The target is the hydrogenase maturation protease from Rhodocyclaceae bacterium.

Target sequence: MASRHVVCFGNELHGDDGFGAALHAALVRGRLPPDTRLFRSDAGSPGAIDCFDGCDEVVVVDVLSGYGPPGSVHTLASDAIAPEATAAHGAGVGRLLETVRCILRPQPRIRVVGVEAGRVDAFRPGLSPAVAASLPVALQAVMDCLRWNRRERP

Starting nanobody, numbered sequentially along the chain: QVQLQESGGGLVQAGGSLRLSCAASGTTLSKYVNGWYRQAPGKEREFVAAIFPNGMTLYADSVKGRFTISRDNAKNTVYLQMNSLKPEDTAVYYCAVPAYDESTGIFKLYWGQGTQVTVSS

The predicted pose of the binder on its target:
């Protein structure tokens, strides 16, 4: 049986960096496929890499910078995220993903669903209008990565 | 080019009902999530409801149980049935759909022009 993880990164206290938390909340309210586990994590935490272990596939949810206009949603491979990319308040997921590629065996297949941040350096909670409006679009991208309605499901 | 046209807004007494429609052209609604959003005066635009290609729906807590989103794929139209309306539901309501913008190569949200809903007490 394929095992899938969805890992939502980010800190709701720093503007658009809270996108992962918002998407996590939406996914909790939805109905995930039975072989799917949902996590909240911080890319700088010691346990973040454990979210990638013991499964076949990982969908990472995080904010992006430099990939498009604010609010744009992207589905990317893990190596498309620069290792030096950072969240507004600390370590970004790029360095974590580089570590996963280097050390985890067997490696899960990883896809990143990211939203382009509009205000990443605001020391205030709350998503910008562009990013907030993109929440359902990002949710669809996660569902597509998970193949939520594939006929192959038992 | 994607075009969205909302209709069905108006003035209604508290406790009443309205049905909003959003007709789309230049895209096929059933391929993408369709969303309803609203913006009250002096407030930021907020999410109301969404319907996904697989038929799954999502609602803001403030409208859950009172509003129902649905889609008619043959008419390429998404609806918002609003029941038990309250004065705090007063806002301009917008539909939105992501679509591929061939000129830039990016998926982006397209918005309708909005329809006013006013709920009087």
């Amino acid at each position: 049986m394929a095992s899938r993880h969805v890992v939502c990164f980010g800190n709701e206290l720093h503007g658009d960096d809270g996108f992962g938390a918002a998407l996590h909340a939406a996914l909790v309210r939805g109905r995930l496929p039975p072989d799917t586990r949902l996590f909240r994590s911080d890319a700088g935490s010691p346990g973040a890499i454990d979210c990638f272990d013991g499964c076949d596939e990982v969908v990472v949810v995080d904010v992006l910078s430099g990939y498009g206009p604010p609010g744009s949603v992207h589905t990317l491979a893990s190596d498309a995220i620069a290792p030096e990319a950072t969240a507004a308040h600390g370590a970004g997921v790029g360095r974590l993903l580089e570590t996963v590629r280097c050390i985890l065996r067997p490696q899960p297949r990883i896809r990143v669903v990211g939203v382009e941040a509009g205000r990443v350096d605001a020391f205030r909670p709350g998503l910008s209008p562009a990013v907030a409006a993109s929440l359902p679009v990002a949710l669809q991208a996660v569902m597509d990565c998970l193949r939520w309605n594939r006929r192959e499901r038992p | 080019q994607v075009q969205l046209q909302e209709s069905g807004g108006g003035l209604v007494q508290a406790g009443g009902s309205l049905r909003l429609s959003c007709a789309a052209s230049g895209t096929t609604l059933s391929k993408y999530v369709n969303g309803w959003y609203r913006q009250a005066p002096g407030k930021e635009r907020e999410f109301v409801a969404a319907i996904f290609p697989n038929g799954m729906t999502l609602y803001a807590d403030s409208v859950k149980g009172r509003f129902t989103i649905s889609r008619d794929n043959a008419k390429n139209t998404v609806y918002l049935q609003m029941n038990s309306l309250k004065p705090e539901d007063t806002a301009v309501y917008y539909c939105a759909v992501p679509a591929y913008d061939e000129s830039t190569g990016i998926f982006k949200l397209y918005w309708g022009q909005g329809t006013q809903v006013t709920v009087s007490s």

All structures and binding outcomes here are computed predictions rather than measurements.

## Step 1: Met56 and Leu109

What does M56F + L109Q do to the starting design? It ranks about level, so the start remains the running best. In CDR2, the binder's Met56 lies against target Leu139, whereas Phe56 meets Arg29 and Gly30. In CDR3, Gln109 keeps the leucine's contact with target Val137 but loses Ala133. The edits may each be neutral or may cancel out.

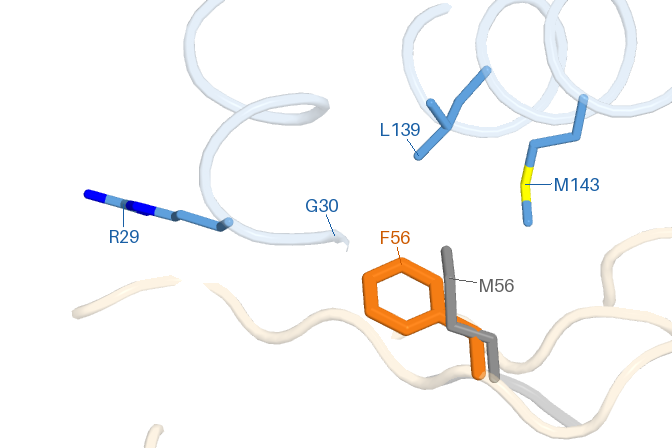
M56F beside target Arg29, Gly30, Leu139 and Met143, with the old side chain gray, the new one orange and target residues blue. The close-ups each come from a single predicted structure, whose polar contacts are dashed; the description keeps to bonds found in a majority of the models.

## Step 2: Leu58

How does L58E fare in CDR2? It scores far below the running best. The binder's Leu58 only grazes target Ala26 and Leu139, yet with glutamate the complex has no reliable predicted arrangement. A charge may be unwelcome beside these nonpolar residues.

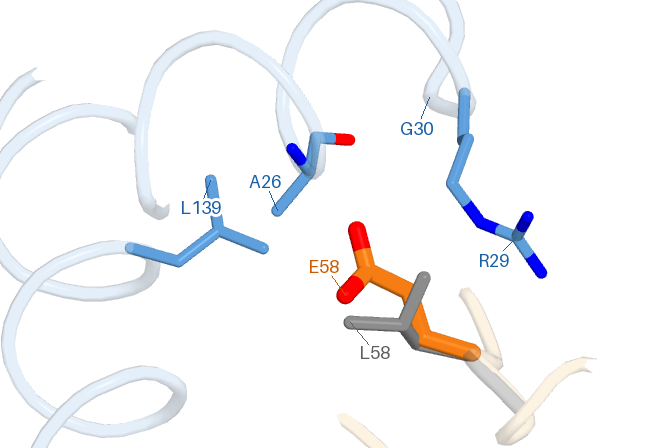
L58E laid onto the earlier design's pose, near target Ala26, Arg29, Gly30 and Leu139.

## Step 3: Phe52

What follows from F52W in CDR2? The design ranks much lower. The binder's Phe52 nestles among target Pro136, Leu139, Gln140 and Met143, while the tryptophan variant cannot be placed with confidence. The larger ring probably does not suit this patch of helix.

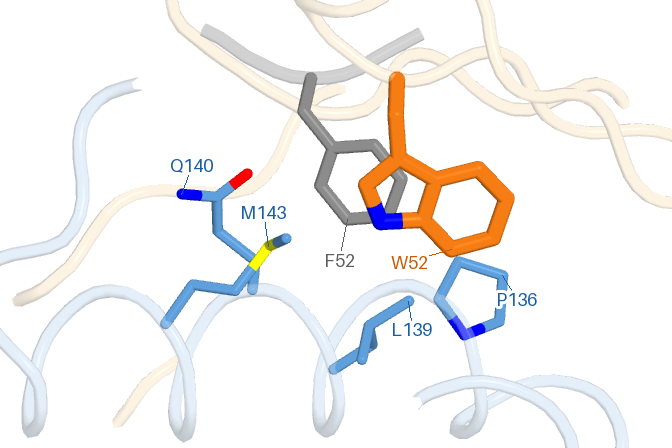
F52W with target Pro136, Leu139, Gln140 and Met143.

## Step 4: Leu58

Where does L58I rank? Far lower than the running best, with its docking uncertain. Isoleucine is as nonpolar as leucine but branches closer to the backbone, so charge cannot be the whole story at this binder position. Shape may matter, though the faint original contacts do not explain so large a drop.

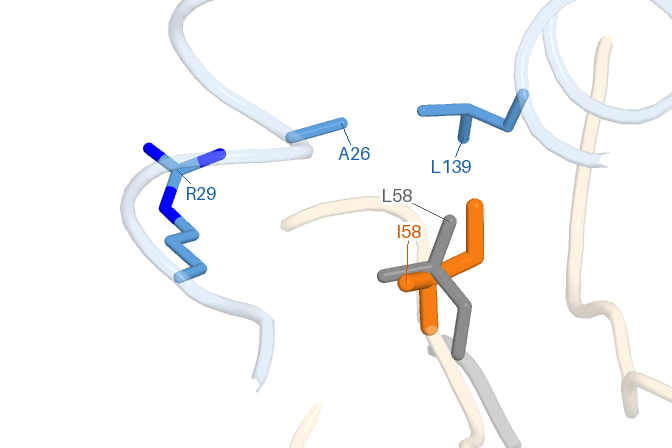
L58I near target Ala26, Arg29 and Leu139.

## Step 5: Leu58 and Phe107

What happens with L58N + F107S? The pair scores well below the running best and yields no dependable binding geometry. Both edits replace a nonpolar side chain with a small polar one. The binder's Phe107, in CDR3, has no consistent contact to lose, and earlier steps make position 58 a suspect, but the effects cannot be separated.

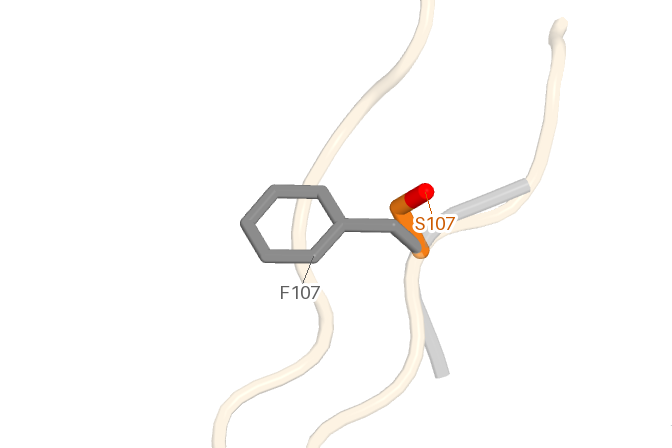
F107S laid onto the earlier design's pose, with no target residue close enough to draw.

## Step 6: Asn54 and Pro98

How does the design respond to N54R + P98D? Its rank falls steeply, and its position on the target becomes unclear. Before the edits, the binder's Asn54 in CDR2 touches target Asn149, and Pro98 in CDR3 rests on Val137. Burying aspartate against valine could be costly, although the arginine may also contribute.

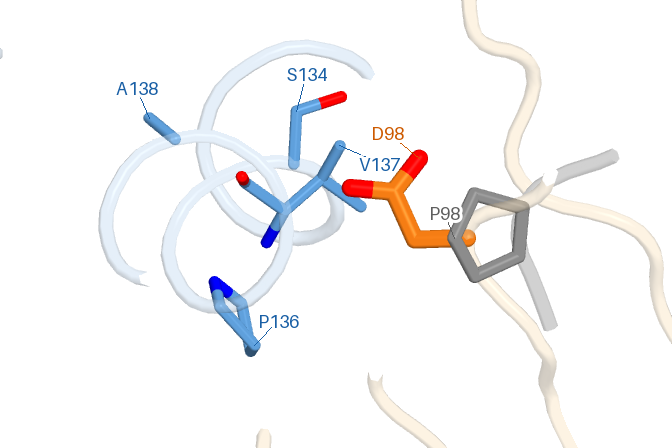
P98D laid onto the earlier design's pose, beside target Ser134, Pro136, Val137 and Ala138.

## Step 7: Pro53 and Phe107

What comes of P53S + F107Y? The pair ranks higher and becomes the running best. In CDR2, Ser53 hydrogen-bonds to target Gln140, which the proline simply leaned on.

Unlike the phenylalanine, the binder's Tyr107 engages the target: it lies against Val73, Val137 and Ala141, makes a backbone-to-backbone hydrogen bond with Val73, and hydrogen-bonds to Asp144. A ring with a polar tip plausibly suits a nonpolar surface edged by an acid, but neither edit is tested alone.

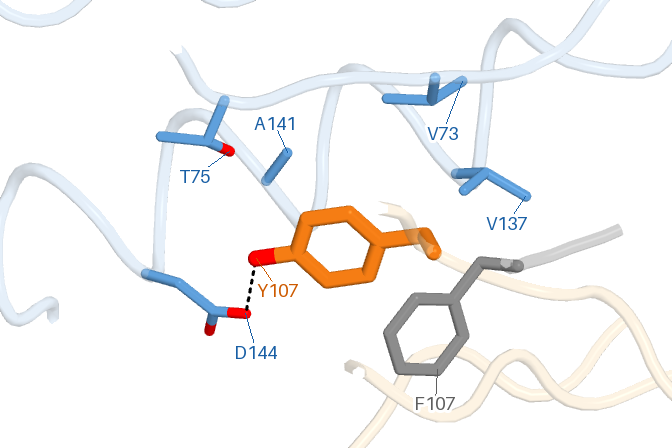
F107Y with target Val73, Thr75, Val137, Ala141 and Asp144.

## Step 8: Phe52 and Ser53

What is the effect of F52W + S53T? The variant scores far below the new running best. The binder's Phe52 had covered target Pro136, Leu139 and Met143, with Ser53 bonded to Gln140, and now no placement is trustworthy. Tryptophan caused a similar drop alone in step 3, so little can be inferred about threonine.

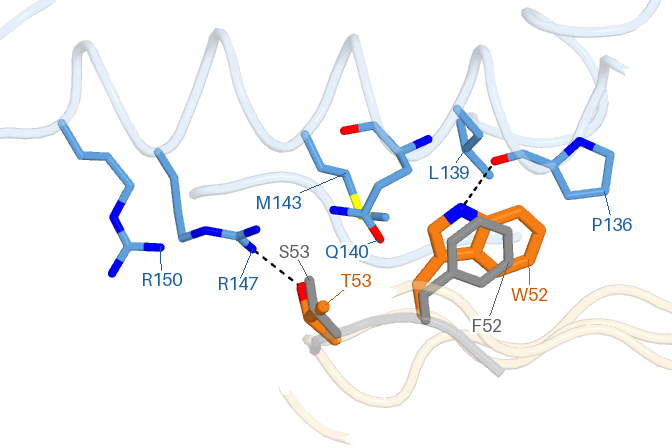
F52W + S53T with target Pro136, Leu139, Gln140, Met143, Arg147 and Arg150.

## Step 9: Phe52

How does F52Y compare? It ranks much lower, and the prediction settles on no clear complex. The edit adds only a hydroxyl to the binder's ring, but the surface formed by target Pro136, Leu139 and Met143 may accommodate extra bulk or polarity poorly.

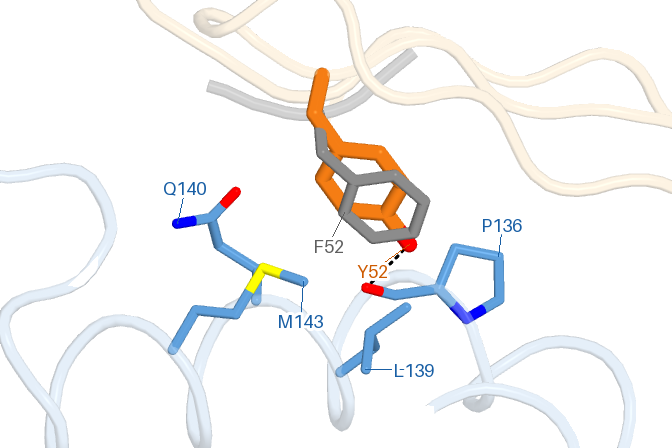
F52Y with target Pro136, Leu139, Gln140 and Met143.

## Step 10: Val33 and Ser53

What does V33S + S53H bring? A score far below the running best, without a well-defined binding mode. The binder's Val33, in CDR1, had touched target Pro136 and Gln140, and both its backbone and Ser53 had hydrogen-bonded to Gln140. Serine at 33 offers less nonpolar surface and histidine at 53 needs more room, so either could disturb this cluster.

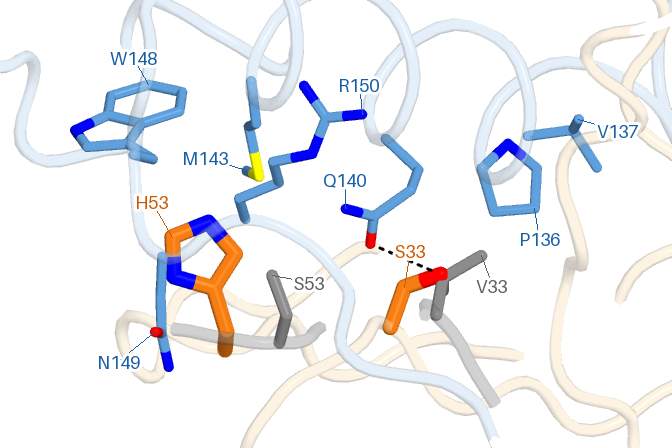
V33S + S53H with target Pro136, Val137, Gln140, Met143, Trp148, Asn149 and Arg150.

## Step 11: Tyr32

Where does Y32R in CDR1 leave the design? It ranks lower than the running best. Old and new side chains both just brush target Gln140, so the contacts offer no explanation.

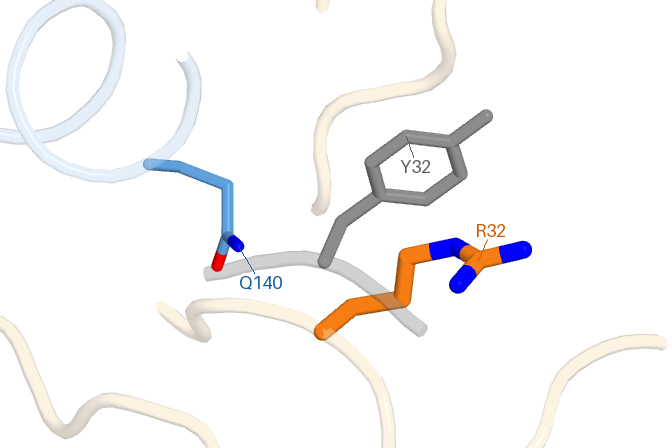
Y32R beside target Gln140.

## Step 12: Pro98 and Ile106

How do the CDR3 edits P98I + I106V perform? They score above the running best and are carried forward. The binder's Ile98 reaches target Pro136 as well as Val137, while Val106 gives up the isoleucine's contact with His74.

The whole nanobody also shifts. Its Met56 gains target Met143, Leu58 gains Pro136 and Tyr107 gains Gln140, while Val33 loses Pro136 and its backbone bond to Gln140. Broader nonpolar packing may explain the gain, though it cannot be assigned to one edit.

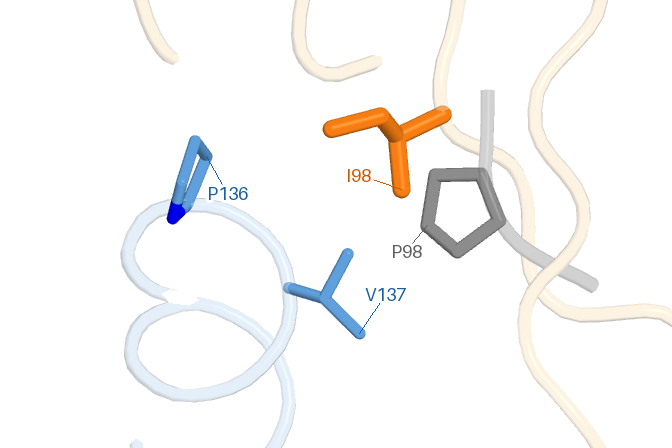
P98I with target Pro136 and Val137.

## Step 13: Leu58 and Tyr107

What happens under L58Q + Y107K? The design ranks far lower and has no convincing predicted fit. In the running best, the binder's Leu58 sits on target Leu135 and Pro136, and Tyr107 covers Val137, Gln140 and Ala141 while bonding to Asp144. Lysine could in principle pair with that acid, but both edits sacrifice nonpolar surface, a likely shared cost.

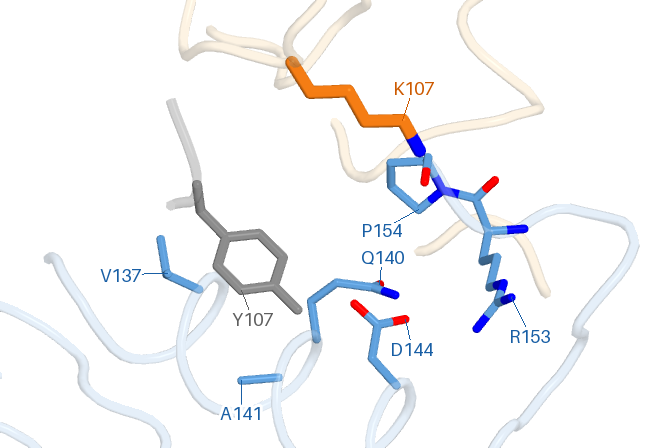
Y107K laid onto the earlier design's pose, with target Val137, Gln140, Ala141, Asp144, Arg153 and Pro154.

## Step 14: Leu109

What does L109F do in CDR3? It ranks higher and takes over as the running best. The binder's Leu109 by now hardly reaches target Val137, whereas Phe109 rests firmly against it. The larger ring seems to close a gap, even as the binder's Ile98 loses touch with target Pro136.

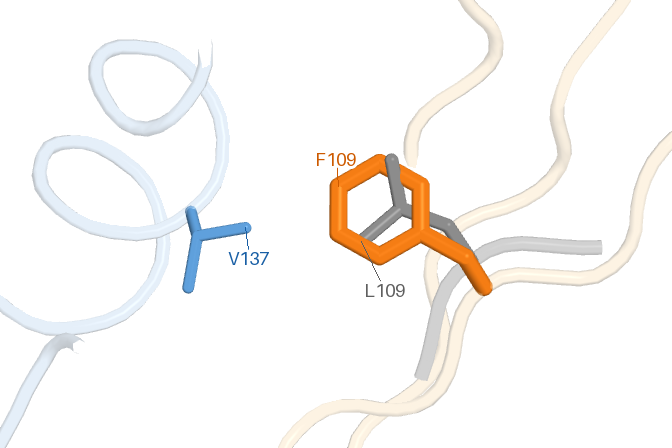
L109F beside target Val137.

## Step 15: Phe52 and Met56

How does F52Y + M56F rank? Far below the running best. The binder's Tyr52 keeps the contacts with target Pro136, Leu139, Gln140 and Met143 and adds a hydrogen bond to the Pro136 backbone. Phe56 retains the methionine's contacts with target Gly30 and Leu139 and adds Met143. These added contacts do not account for the loss.

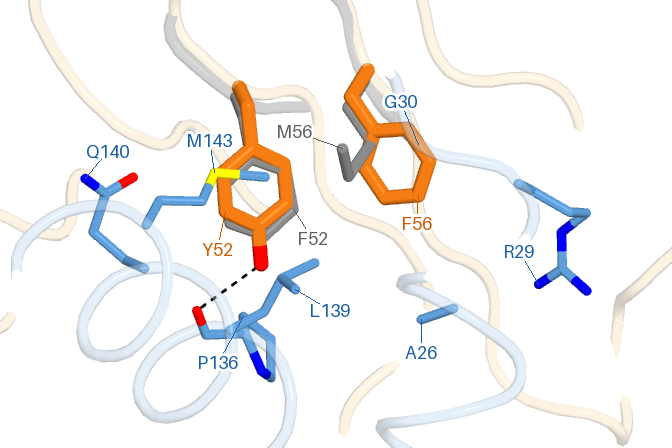
F52Y + M56F with target Ala26, Arg29, Gly30, Pro136, Leu139, Gln140 and Met143.

## Step 16: Phe52

And F52Y alone, on the current running best? It scores lower, though less severely than the preceding pair, which suggests that Phe56 adds a cost there. The binder's Tyr52 again keeps its neighbors and bonds to the backbone of target Pro136. That bond may not repay the price of fitting a hydroxyl into a largely nonpolar site.

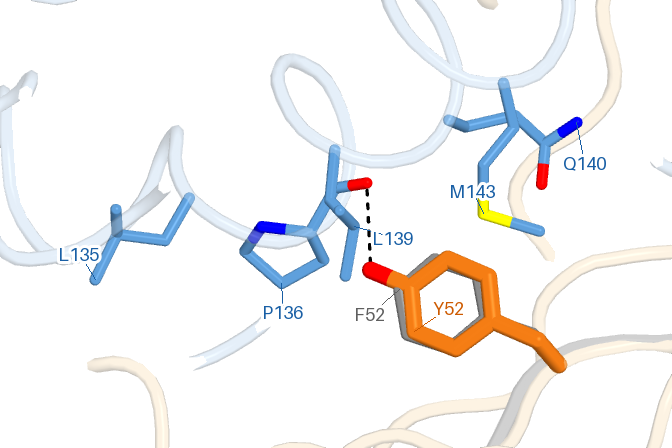
F52Y with target Leu135, Pro136, Leu139, Gln140 and Met143.

## Step 17: Val33 and Phe52

What is the result of V33A + F52Y? The variant ranks far lower than the running best. The binder's Tyr52 behaves as before and Ile98 regains target Pro136, but Ala33 scarcely reaches Gln140, on which the valine rested. The drop exceeds that of F52Y alone, suggesting that valine's bulk matters.

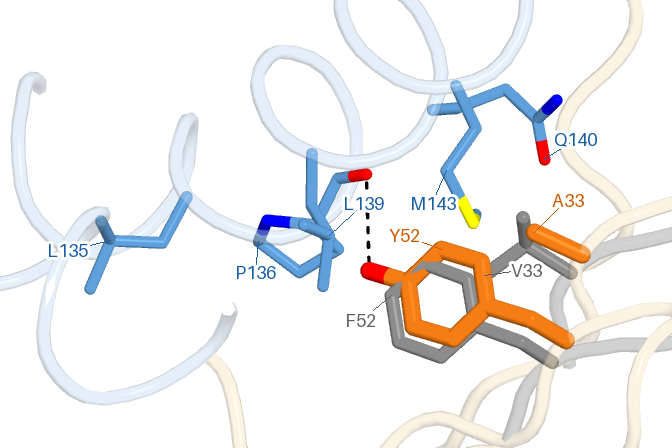
V33A + F52Y with target Leu135, Pro136, Leu139, Gln140 and Met143.

## What the target wants

The overall best comes from step 14 and carries P53S + P98I + I106V + F107Y + L109F. It ranks far higher than the start, with moderate confidence in its predicted interface.

Final sequence: QVQLQESGGGLVQAGGSLRLSCAASGTTLSKYVNGWYRQAPGKEREFVAAIFSNGMTLYADSVKGRFTISRDNAKNTVYLQMNSLKPEDTAVYYCAVIAYDESTGVYKFYWGQGTQVTVSS

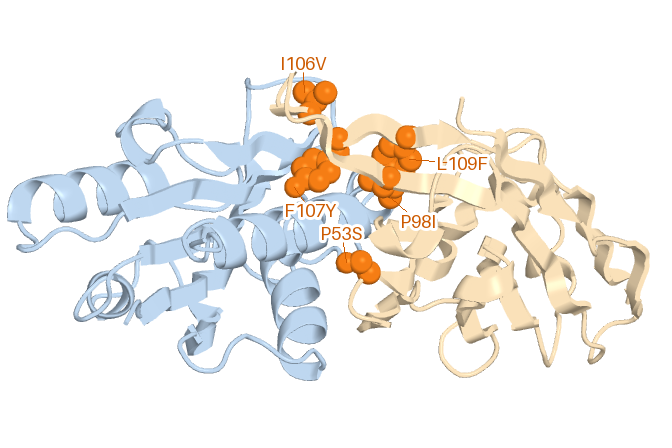
The final complex, with the target pale blue, the binder pale orange and side chains that differ from the start as orange spheres.

The predictions favor closely fitted nonpolar cover over the target's helical surface from Pro129 to Asp144. In CDR2, they favor Phe52 against target Pro136, Leu139, Gln140 and Met143, with Met56 on Gly30 and Leu139, and Leu58 on Leu135 and Pro136. In CDR1, they favor valine's bulk at position 33, against target Gln140.

In CDR3, the preferred design gathers Ile98, Tyr107 and Phe109 around target Val137, and the tyrosine also hydrogen-bonds to Asp144. Only Phe109 shows its benefit in isolation. The binder's Ser53 and Val106 arrive with partners and make no steady contact in the final complex.

Framework residues, never edited here, complete the interface. The binder's Tyr37 bonds to the backbone of target Ala133, Glu44 touches Pro129, and Phe47 joins CDR2's Ala50 on Pro136.

The predictions disfavor tyrosine or tryptophan at binder position 52, arginine at 32 and every replacement tried at 58, even isoleucine. On the weaker evidence of paired edits, they also disfavor shrinking Val33 or placing charges at 98 and 107. An extra contact or hydrogen bond does not by itself improve predicted binding.